# Fitting a minibinder to the helices of a bacterial mobilisation domain

A lone arginine stands out among the leucines, isoleucines and valines of this helical binding site, one turn away from a glutamate. The target is a bacterial mobilisation domain-containing protein from Hyphomicrobiales, possibly just one domain of it. Facing it are helices 1 and 4 of a 93-residue minibinder.

Target: MGSERRKTTELVTIRVTPDDHARIVEAGAAHGLGPSSFARVAVCQAVGLAAPDVRRKPDPKQRDLARILGELGRIGSNVNQVARVANATGDVASLVAVDALRDQLEELTRAVLELR

Starting binder: SKKGIKRGLRSLANIIIAFFALYAPDLDPDEVERKVKKKMKALIKATSKEEALEKAKELADLFKDGYDPNNEEAFRDAETLKLLIFILAEELF

Co-folded model of the target and the binder:
């Protein structure tokens, strides 16, 4: 199993109750980690070892917030395109409405960023 | 902050009104504005998470008709705005 390219070669096995297993899984998920990776980080910390190199899964809420910020950016880009056409055609009423909408998008984006 | 969330919800209300003005032109714009602002005000004034989520659902229900769900841009924007209603409502508490 272990080789010079593989850094981890030893296995520590623990048996836990179903309830403890569920709590370990939940705690790991809160940190974007599977239960084995979470346990490895926790054990290394407890014995004073260096933090292990673990791959984190994105927090589902942070993934949703990132996707939403992308969507708000796309909406803002479309609003800016409407502004360019209205400006080129001298449509003052549309420019006023677009400016107000741009301000609202900025405020909403700021509120979403505060959640991250 | 709770104040920041409430500002975000008020901005979201105005963006929802603009969504309906763009994608649901057959609706009366004054009535849309009145309904959206009334339901958002109820959400902002909620006193529990359960009440906030209930008011969020009432606001999201405004998206059930009025625009063509086969319009890809409208559908995509509606889904984004509805998701934001629930995220911000939950974060209020």
């Amino acid at each position: 199993m272990g080789s010079e390219r593989r850094k981890t070669t030893e296995l520590v096995t623990i048996r836990v109750t179903p309830d403890d297993h569920a709590r370990i899984v939940e705690a790991g998920a809160a940190h974007g980690l599977g239960p084995s990776s979470f346990a490895r980080v926790a054990v290394c910390q407890a014995v004073g070892l260096a933090a292990p190199d673990v791959r984190r899964k994105p927090d589902p809420k942070q993934r949703d917030l990132a996707r939403i910020l992308g969507e708000l950016g796309r909406i803002g880009s479309n609003v800016n395109q409407v502004a360019r056409v209205a400006n080129a055609t001298g449509d003052v009423a549309s420019l006023v409405a677009v400016d107000a909408l741009r301000d609202q998008l900025e405020e909403l984006t700021r509120a979403v960023l505060e959640l991250r | 902050s709770k104040k920041g969330i409430k500002r975000g919800l008020r901005s979201l209300a105005n963006i929802i009104i603009a969504f309906f003005a763009l994608y649901a032109p057959d609706l009366d714009p004054d009535e849309v504005e009145r309904k959206v602002k009334k339901k958002m005000k109820a959400l902002i004034k909620a006193t529990s998470k359960e009440e906030a989520l209930e008011k969020a659902k009432e606001l999201a229900d405004l998206f059930k008709d009025g625009y063509d769900p086969n319009n890809e841009e409208a559908f995509r924007d509606a889904e984004t705005l509805k998701l934001l209603i629930f995220i911000l409502a939950e974060e209020l508490f």

Every structure and outcome here is computed, and none comes from a binding experiment. At each step, a script makes one or more swaps in the working design, the best binder so far, and the variant is compared with it.

## The charged patch and the hydrophobic end of helix 4

Problem: Step 1 swaps binder Arg76 to Glu. The arginine forms a salt bridge with target Glu71 and also lies against the like-charged Arg74. Is this variant worth pursuing for predicted binding?

Solution: No, it is predicted to bind worse, and Arg76 stays. The glutamate sits near Glu71 without pairing with Arg74, so in this pose it probably trades attraction for repulsion.

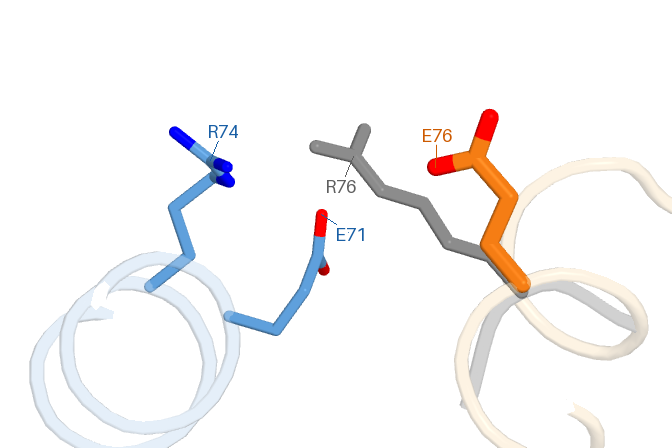
Arg76 to Glu beside Glu71 and Arg74, with the old side chain gray, the new one orange and target residues blue. The close-ups each come from a single predicted structure, whose polar contacts are dashed; the description keeps to bonds found in a majority of the models.

Problem: Step 2 changes binder Leu88 to Phe. The leucine only grazes target Leu108 and Leu115. How does the computed favourability of binding respond?

Solution: It goes up, and Phe88 joins the working design. The ring rests against target Leu108, Ala111 and Leu115, although binder Ile5 loses touch with Leu115. Phenylalanine seems to fill hydrophobic space that leucine leaves open.

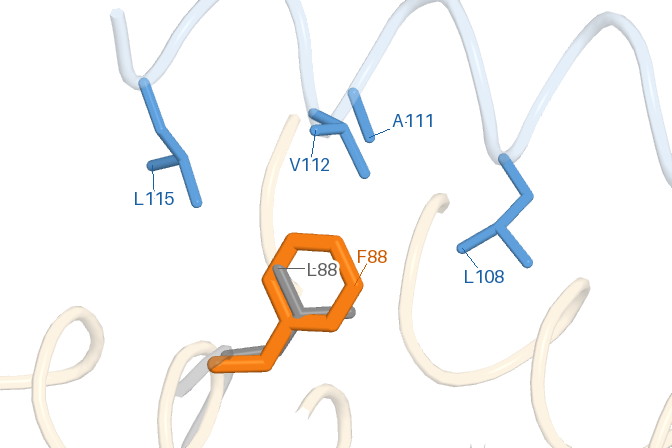
Leu88 to Phe among target Leu108, Ala111, Val112 and Leu115.

## Along helix 1

Problem: Step 3 swaps binder Gly4 to His, where the glycine brushes target Ala111 and Glu114. Is predicted binding impaired?

Solution: No, it is preserved, but without a gain Gly4 stays. Histidine leans on Glu114, a peripheral contact that apparently adds little.

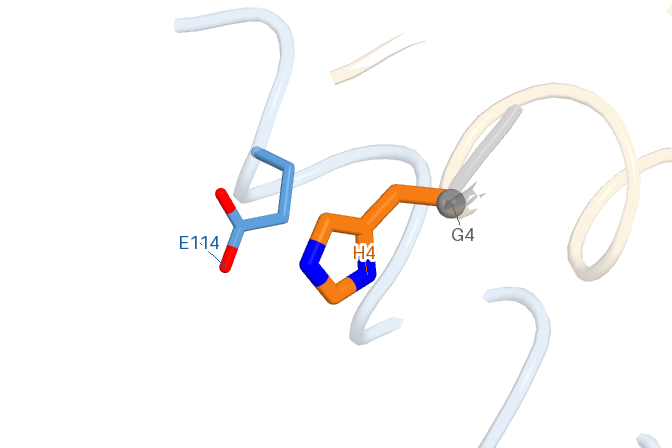
Gly4 to His next to target Glu114.

Problem: Step 4 changes binder Ile15 to Thr. The isoleucine nestles against target Gln104 and Leu105. Can the variant out-bind the working design in the model?

Solution: No, it falls short and is set aside. Threonine touches Leu108 instead. In this setting, the smaller, more polar side chain probably covers the target less well.

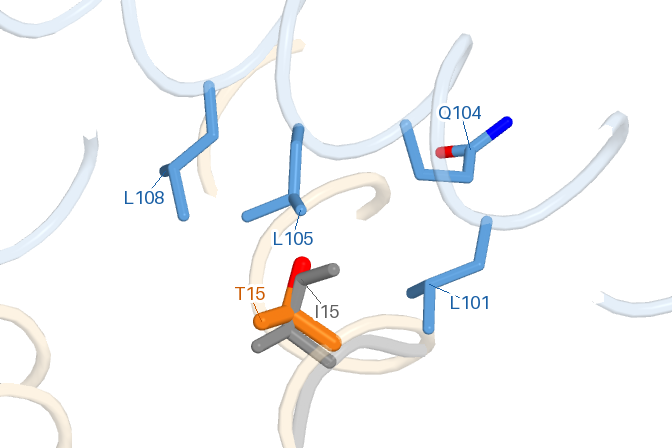
Ile15 to Thr with target Leu101, Gln104, Leu105 and Leu108.

## Across helix 4

Problem: Step 5 repeats binder Arg76 to Glu, now with Phe88 present. The arginine still bridges to target Glu71 and lies against Arg74. What happens to predicted recognition of the target?

Solution: Recognition suffers, so Arg76 remains. Binder Ile5 regains target Leu115, but Glu76 again sits near Glu71, suggesting the same repulsion.

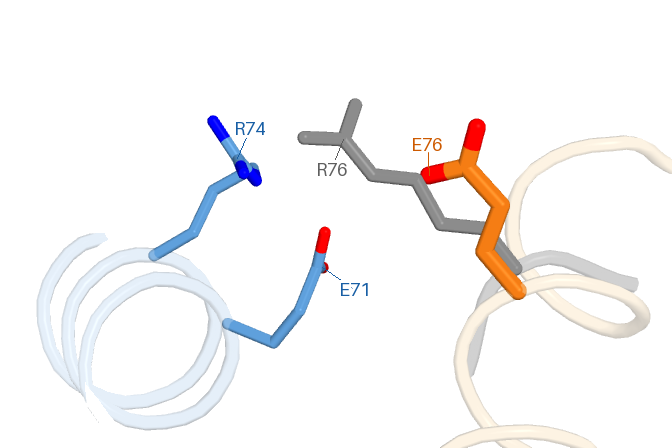
Arg76 to Glu beside target Glu71 and Arg74.

Problem: Step 6 swaps binder Asp77 to Glu. The aspartate pairs with target Arg74, touches Ile75 and sits near the like-charged Glu71. Does the prediction make this worth pursuing?

Solution: Not for binding, which is about unchanged, so Asp77 stays. Glutamate keeps only the Ile75 contact, and binder Arg76 comes off target Arg74. Losing an attraction and a repulsion together may even out.

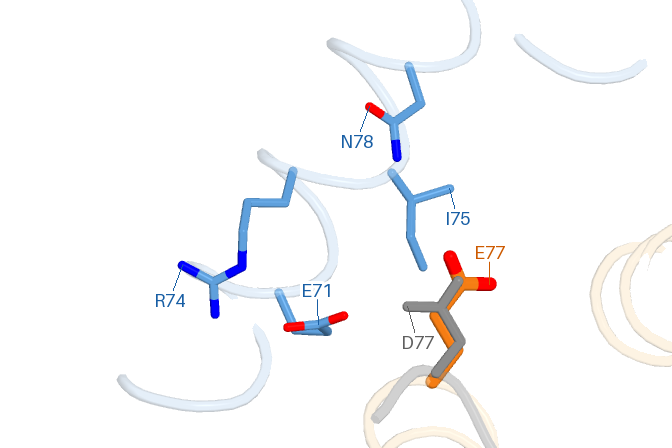
Asp77 to Glu with target Glu71, Arg74, Ile75 and Asn78.

Problem: Step 7 combines binder Gly4 to Gln, Leu83 to His, Leu84 to Ser and Phe88 to Val. On the target, Gly4 brushes Ala111 and Glu114, Leu83 meets Asp64 and Ile68, Leu84 meets Ile68 and Leu108, and Phe88 covers Leu108, Ala111 and Leu115. How is the computed favourability of binding affected?

Solution: It drops sharply, and the variant is discarded. The model cannot place the binder reliably. Stripping so much hydrophobic surface from helix 4 is a plausible cause, though no single swap can be blamed.

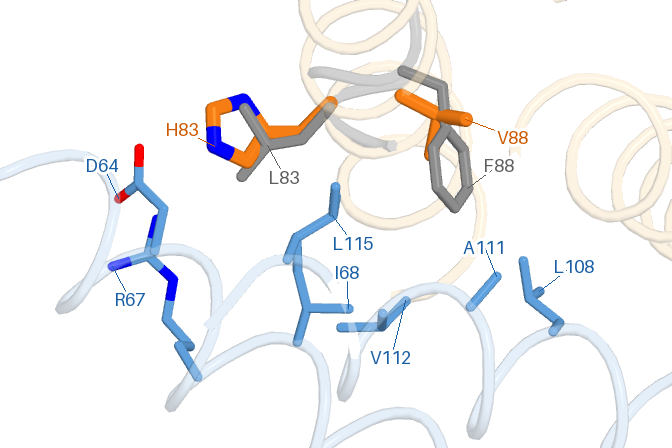
Phe88 to Val and Leu83 to His, laid onto the earlier pose near target Asp64, Ile68, Leu108 and Leu115.

## Polar side chains on both helices

Problem: Step 8 changes binder Asn14 to Ala. The asparagine touches target Gln104 and hydrogen-bonds to it. Is binding expected to be impaired?

Solution: No, it holds about level, and Asn14 is kept. Alanine still touches Gln104, so the hydrogen bond looks dispensable, perhaps because water can replace it.

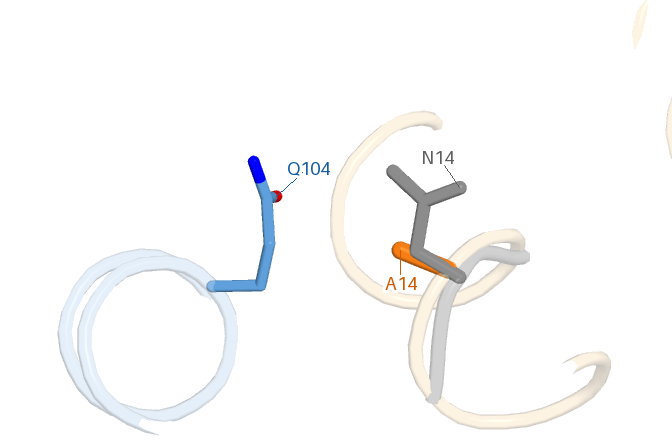
Asn14 to Ala beside target Gln104.

Problem: Step 9 swaps binder Asp77 to Gln, at the position that pairs with target Arg74, touches Ile75 and neighbours Glu71. Can this variant out-bind the working design in the prediction?

Solution: No, it ties, and Asp77 stays. Glutamine retains Ile75, while binder Leu84 gains target Val112 and binder Arg76 leaves target Arg74. The charge at 77 appears to bring little net benefit.

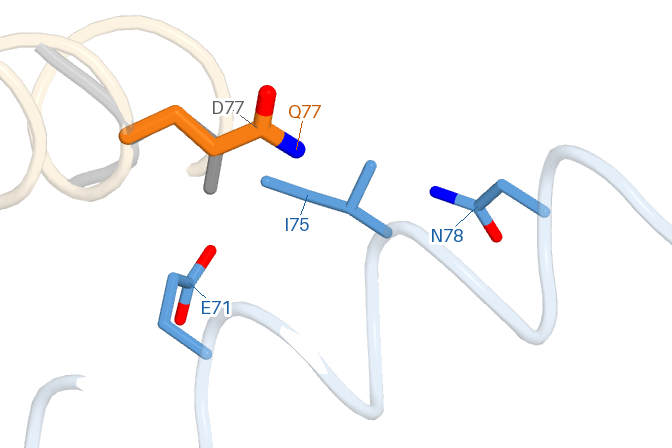
Asp77 to Gln near target Glu71, Ile75 and Asn78, with the old binder laid onto the new pose.

Problem: Step 10 changes binder Glu90 to Gln. The glutamate has no consistent partner on the target. What does this do to modelled recognition?

Solution: It looks essentially the same, and Glu90 remains. Glutamine finds no lasting partner either, as expected for a position outside the interface.

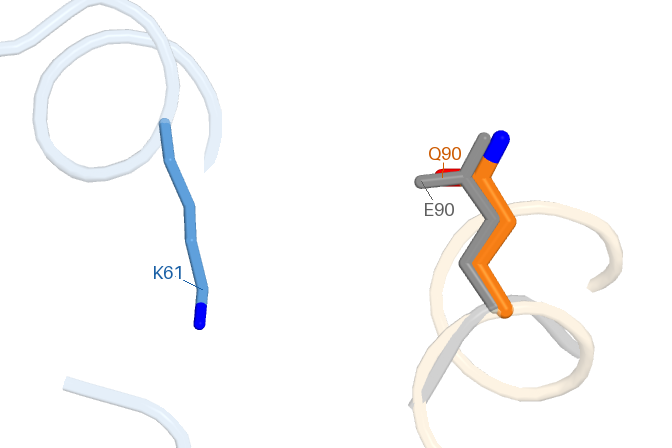
Glu90 to Gln, shown with target Lys61.

## Helices 1 and 4 together

Problem: Step 11 combines binder Gly4 to His, Ile15 to Thr, Glu73 to Ala and Arg76 to Glu. On the target, Gly4 skims Ala111 and Glu114, Ile15 meets Gln104 and Leu105, Glu73 grazes Asn78, and Arg76 bridges to Glu71 while touching Arg74. Is this set worth pursuing for predicted binding?

Solution: Yes, it is predicted to bind better, and all four swaps enter the working design. Thr15 hydrogen-bonds to the backbone of target Gln104 and touches Leu108. Ala73 settles against Asn78, His4 skims Glu114, and Glu76 lies lightly by Arg74 and Asn78, no longer close to Glu71.

Elsewhere, binder Ser11 trades target Gln104 for a hydrogen bond to the backbone of Leu108, binder Leu22 reaches target Ala97 and Val98, and binder Arg7 loses its salt bridge to target Glu107. The binder seems to have shifted, which could explain why two swaps that hurt alone are accommodated here. Ala73 is never tested alone, so it cannot claim the credit.

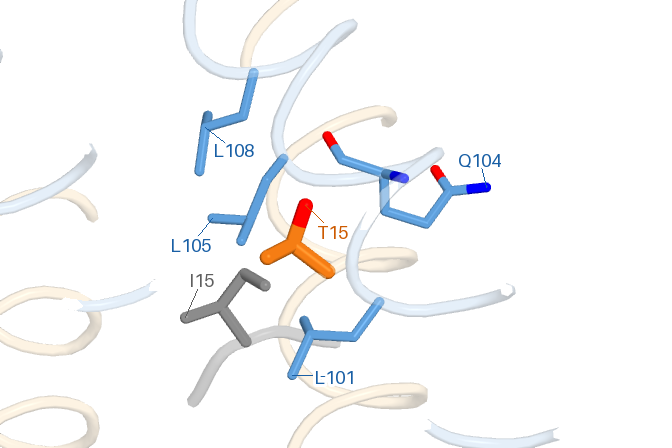
Ile15 to Thr among target Leu101, Gln104, Leu105 and Leu108.

Problem: Step 12 combines binder Asn14 to Tyr, Thr15 to Tyr, Leu84 to Trp and Phe88 to Trp. Asn14 touches target Gln104, while Thr15 bonds to its backbone and meets Leu108. Leu84 lies against target Ile68 and Leu108, and Phe88 against Ala111, Val112 and Leu115. Which way does the computed favourability of binding move?

Solution: It falls steeply, and none of the swaps is kept. No trustworthy bound arrangement emerges. Together, these large rings probably overcrowd the interface.

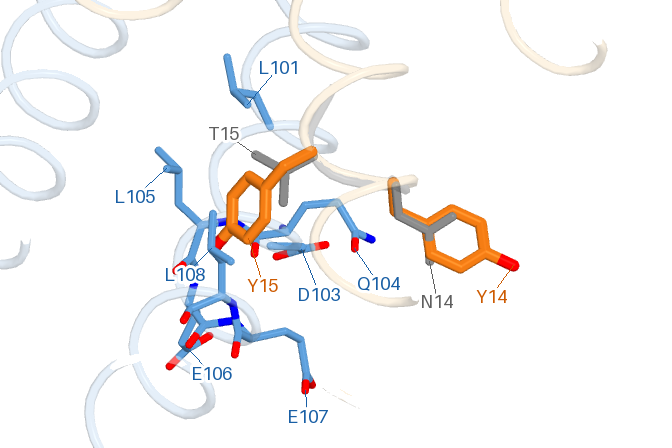
Thr15 to Tyr and Asn14 to Tyr, laid onto the earlier pose near target Leu101, Gln104, Glu107 and Leu108.

## Around target Asn78 and Leu101

Problem: Step 13 swaps binder Asp77 to Ile. The aspartate now touches target Ile75 and hydrogen-bonds to Asn78. Is predicted binding impaired?

Solution: Yes, it is, and Asp77 stays. Isoleucine keeps Ile75 but loses the hydrogen bond. Binder Ala73 and Thr80 part from target Asn78 and Glu71 respectively, while binder Thr15, Glu76 and Leu84 gain contacts. The branched side chain may disturb how its neighbours sit.

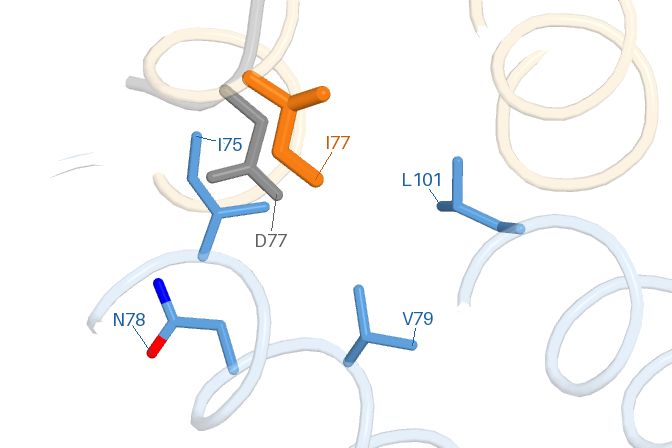
Asp77 to Ile with target Ile75, Asn78, Val79 and Leu101.

Problem: Step 14 changes binder Glu76 to Lys. The glutamate only brushes target Arg74 and Asn78. Can the variant out-bind the working design in the model?

Solution: No, it falls far short and is dropped. Lysine makes no sustained contact, though binder Phe88 picks up target Leu108. A positive charge may now be unwelcome near Arg74, without the Glu71 bridge that Arg76 once had. The contacts alone do not explain so large a loss.

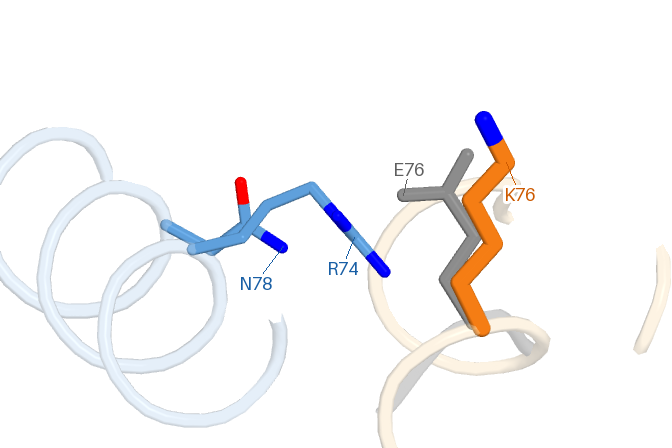
Glu76 to Lys near target Arg74 and Asn78.

Problem: Step 15 swaps binder Ala18 to Gly. The alanine rests on target Leu101. What is the effect on predicted recognition?

Solution: Recognition suffers, so Ala18 remains. Glycine hardly reaches Leu101, and new contacts from binder Leu22 to target Val82 and binder Phe88 to target Leu108 do not compensate. Removing the methyl likely costs both packing and helix stability.

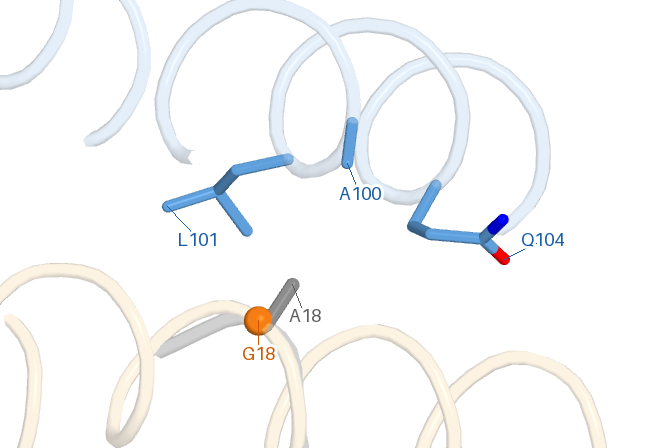
Ala18 to Gly beside target Ala100, Leu101 and Gln104.

## Around target Glu71 and Ile75

Problem: Step 16 changes binder Leu83 to Lys. The leucine lies against target Ile68. Is this variant worth pursuing for modelled binding?

Solution: Yes, it is predicted to bind better, and Lys83 joins the working design. Lysine keeps the Ile68 contact and adds a salt bridge to Glu71, while binder Leu84 gains target Leu72. It seems to suit this boundary, offering a carbon chain to the hydrophobic residue and a charged tip to the acid.

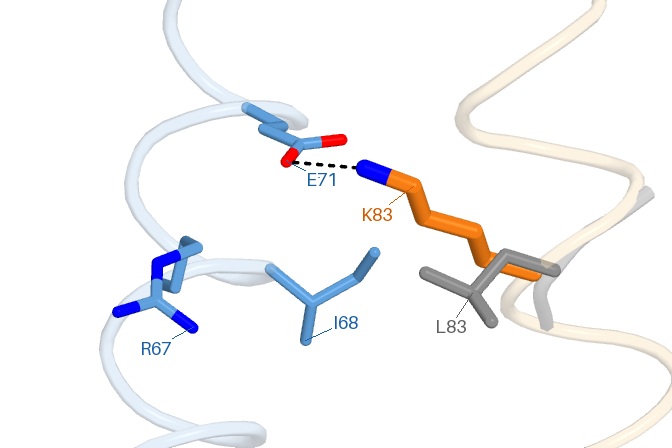
Leu83 to Lys with target Arg67, Ile68 and Glu71.

Problem: Step 17 swaps binder Thr80 to Val. The threonine touches target Ile68, Glu71 and Ile75, and hydrogen-bonds to Glu71. How does the computed favourability of binding change?

Solution: It is about the same, and Thr80 stays. Valine still touches Glu71 and Ile75, without the hydrogen bond or the Ile68 contact. Its similar shape may be enough.

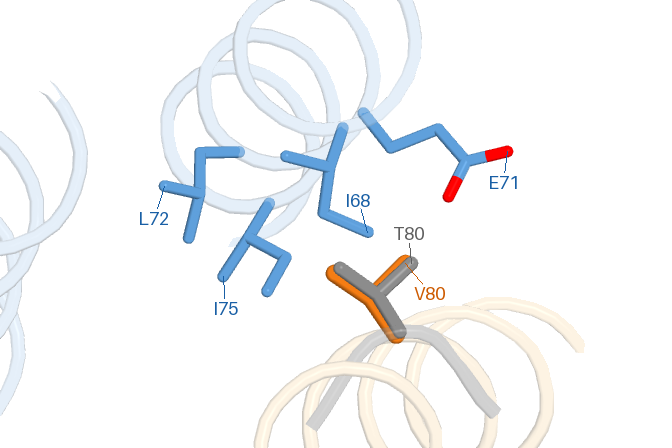
Thr80 to Val among target Ile68, Glu71, Leu72 and Ile75.

Problem: Step 18 changes binder Asp77 to Ala, where the aspartate touches target Ile75 and bonds to Asn78. Is binding predicted to be impaired?

Solution: No, it is preserved, though the tie leaves Asp77 in place. Alanine keeps Ile75 and forgoes the hydrogen bond, with some reshuffling of nearby contacts. This suggests that isoleucine's trouble in step 13 lies more in its shape than in the missing bond.

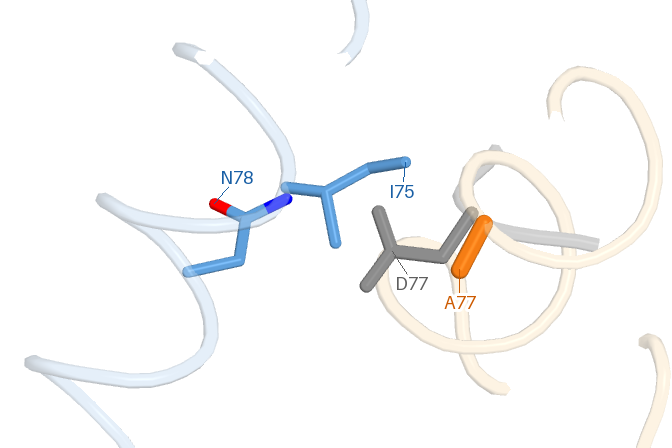
Asp77 to Ala beside target Ile75 and Asn78.

Problem: Step 19 combines binder Leu12 to Ile, Asn14 to Tyr, Ala73 to Leu and Asp77 to Asn. On the target, Leu12 meets Leu108, Asn14 meets Gln104, Ala73 meets Asn78, and Asp77 touches Ile75 and bonds to Asn78. Can this variant out-bind the working design in the prediction?

Solution: No, it falls short and is not kept. Each new side chain retains its packing partner, but the bond from 77 to Asn78 goes. Binder Thr15 loses its bond to the target backbone, and binder Thr80 and Leu81 leave target Glu71 and Ile75 respectively. The fit may be loosened, though no swap can be singled out.

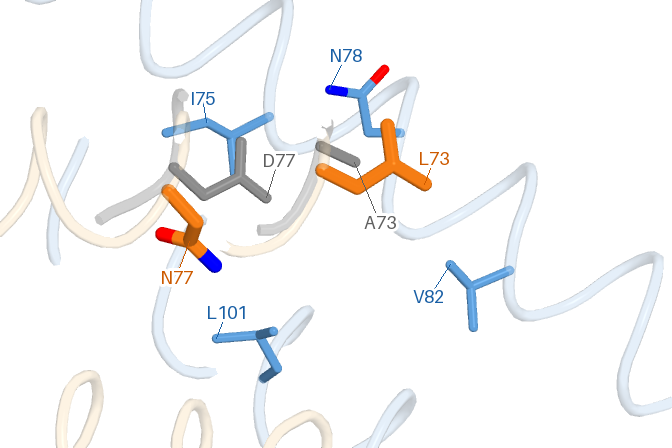
Asp77 to Asn and Ala73 to Leu near target Ile75, Asn78, Val82 and Leu101.

## What this target wants

The best design is the one from step 16, carrying Gly4 to His, Ile15 to Thr, Glu73 to Ala, Arg76 to Glu, Leu83 to Lys and Leu88 to Phe. It is predicted to bind far better than the starting binder, with a confidently modelled interface.

Final binder: SKKHIKRGLRSLANTIIAFFALYAPDLDPDEVERKVKKKMKALIKATSKEEALEKAKELADLFKDGYDPNNEAAFEDAETLKKLIFIFAEELF

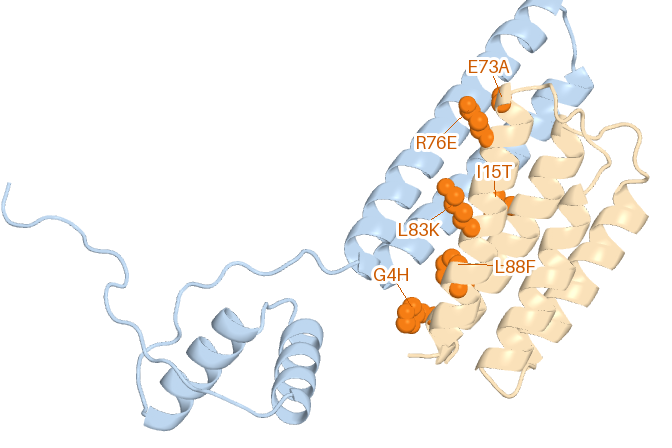
The final complex, with the target pale blue, the binder pale orange and side chains that differ from the start as orange spheres.

The predictions favor a well-fitted hydrophobic centre. On binder helix 4, Leu84 covers target Ile68, Leu72 and Leu108, while Phe88 covers Ala111, Val112 and Leu115. On helix 1, Leu12 meets target Leu108, Ala18 supplies a useful methyl against Ala100 and Leu101, and Leu22 reaches Ala97 and Val98.

Around that centre, they favor charges matched to the pose. In the final model, binder Lys83 pairs with target Glu71, binder Glu76 with target Arg74, and binder Glu91 with target Lys61. Glu76 and Thr15 each hurt alone and are favored only in combination, with His4 and Ala73 alongside. Binder positions 4, 14, 80 and 90 tolerate the single swaps tried, and 77 accepts alanine or, in the earlier pose, glutamate and glutamine.

The predictions argue against glycine at binder position 18, isoleucine at 77, and lysine at 76 in the final pose. Above all, they discourage stripping away the hydrophobic side chains of helix 4 together, or crowding several large rings into the interface at once.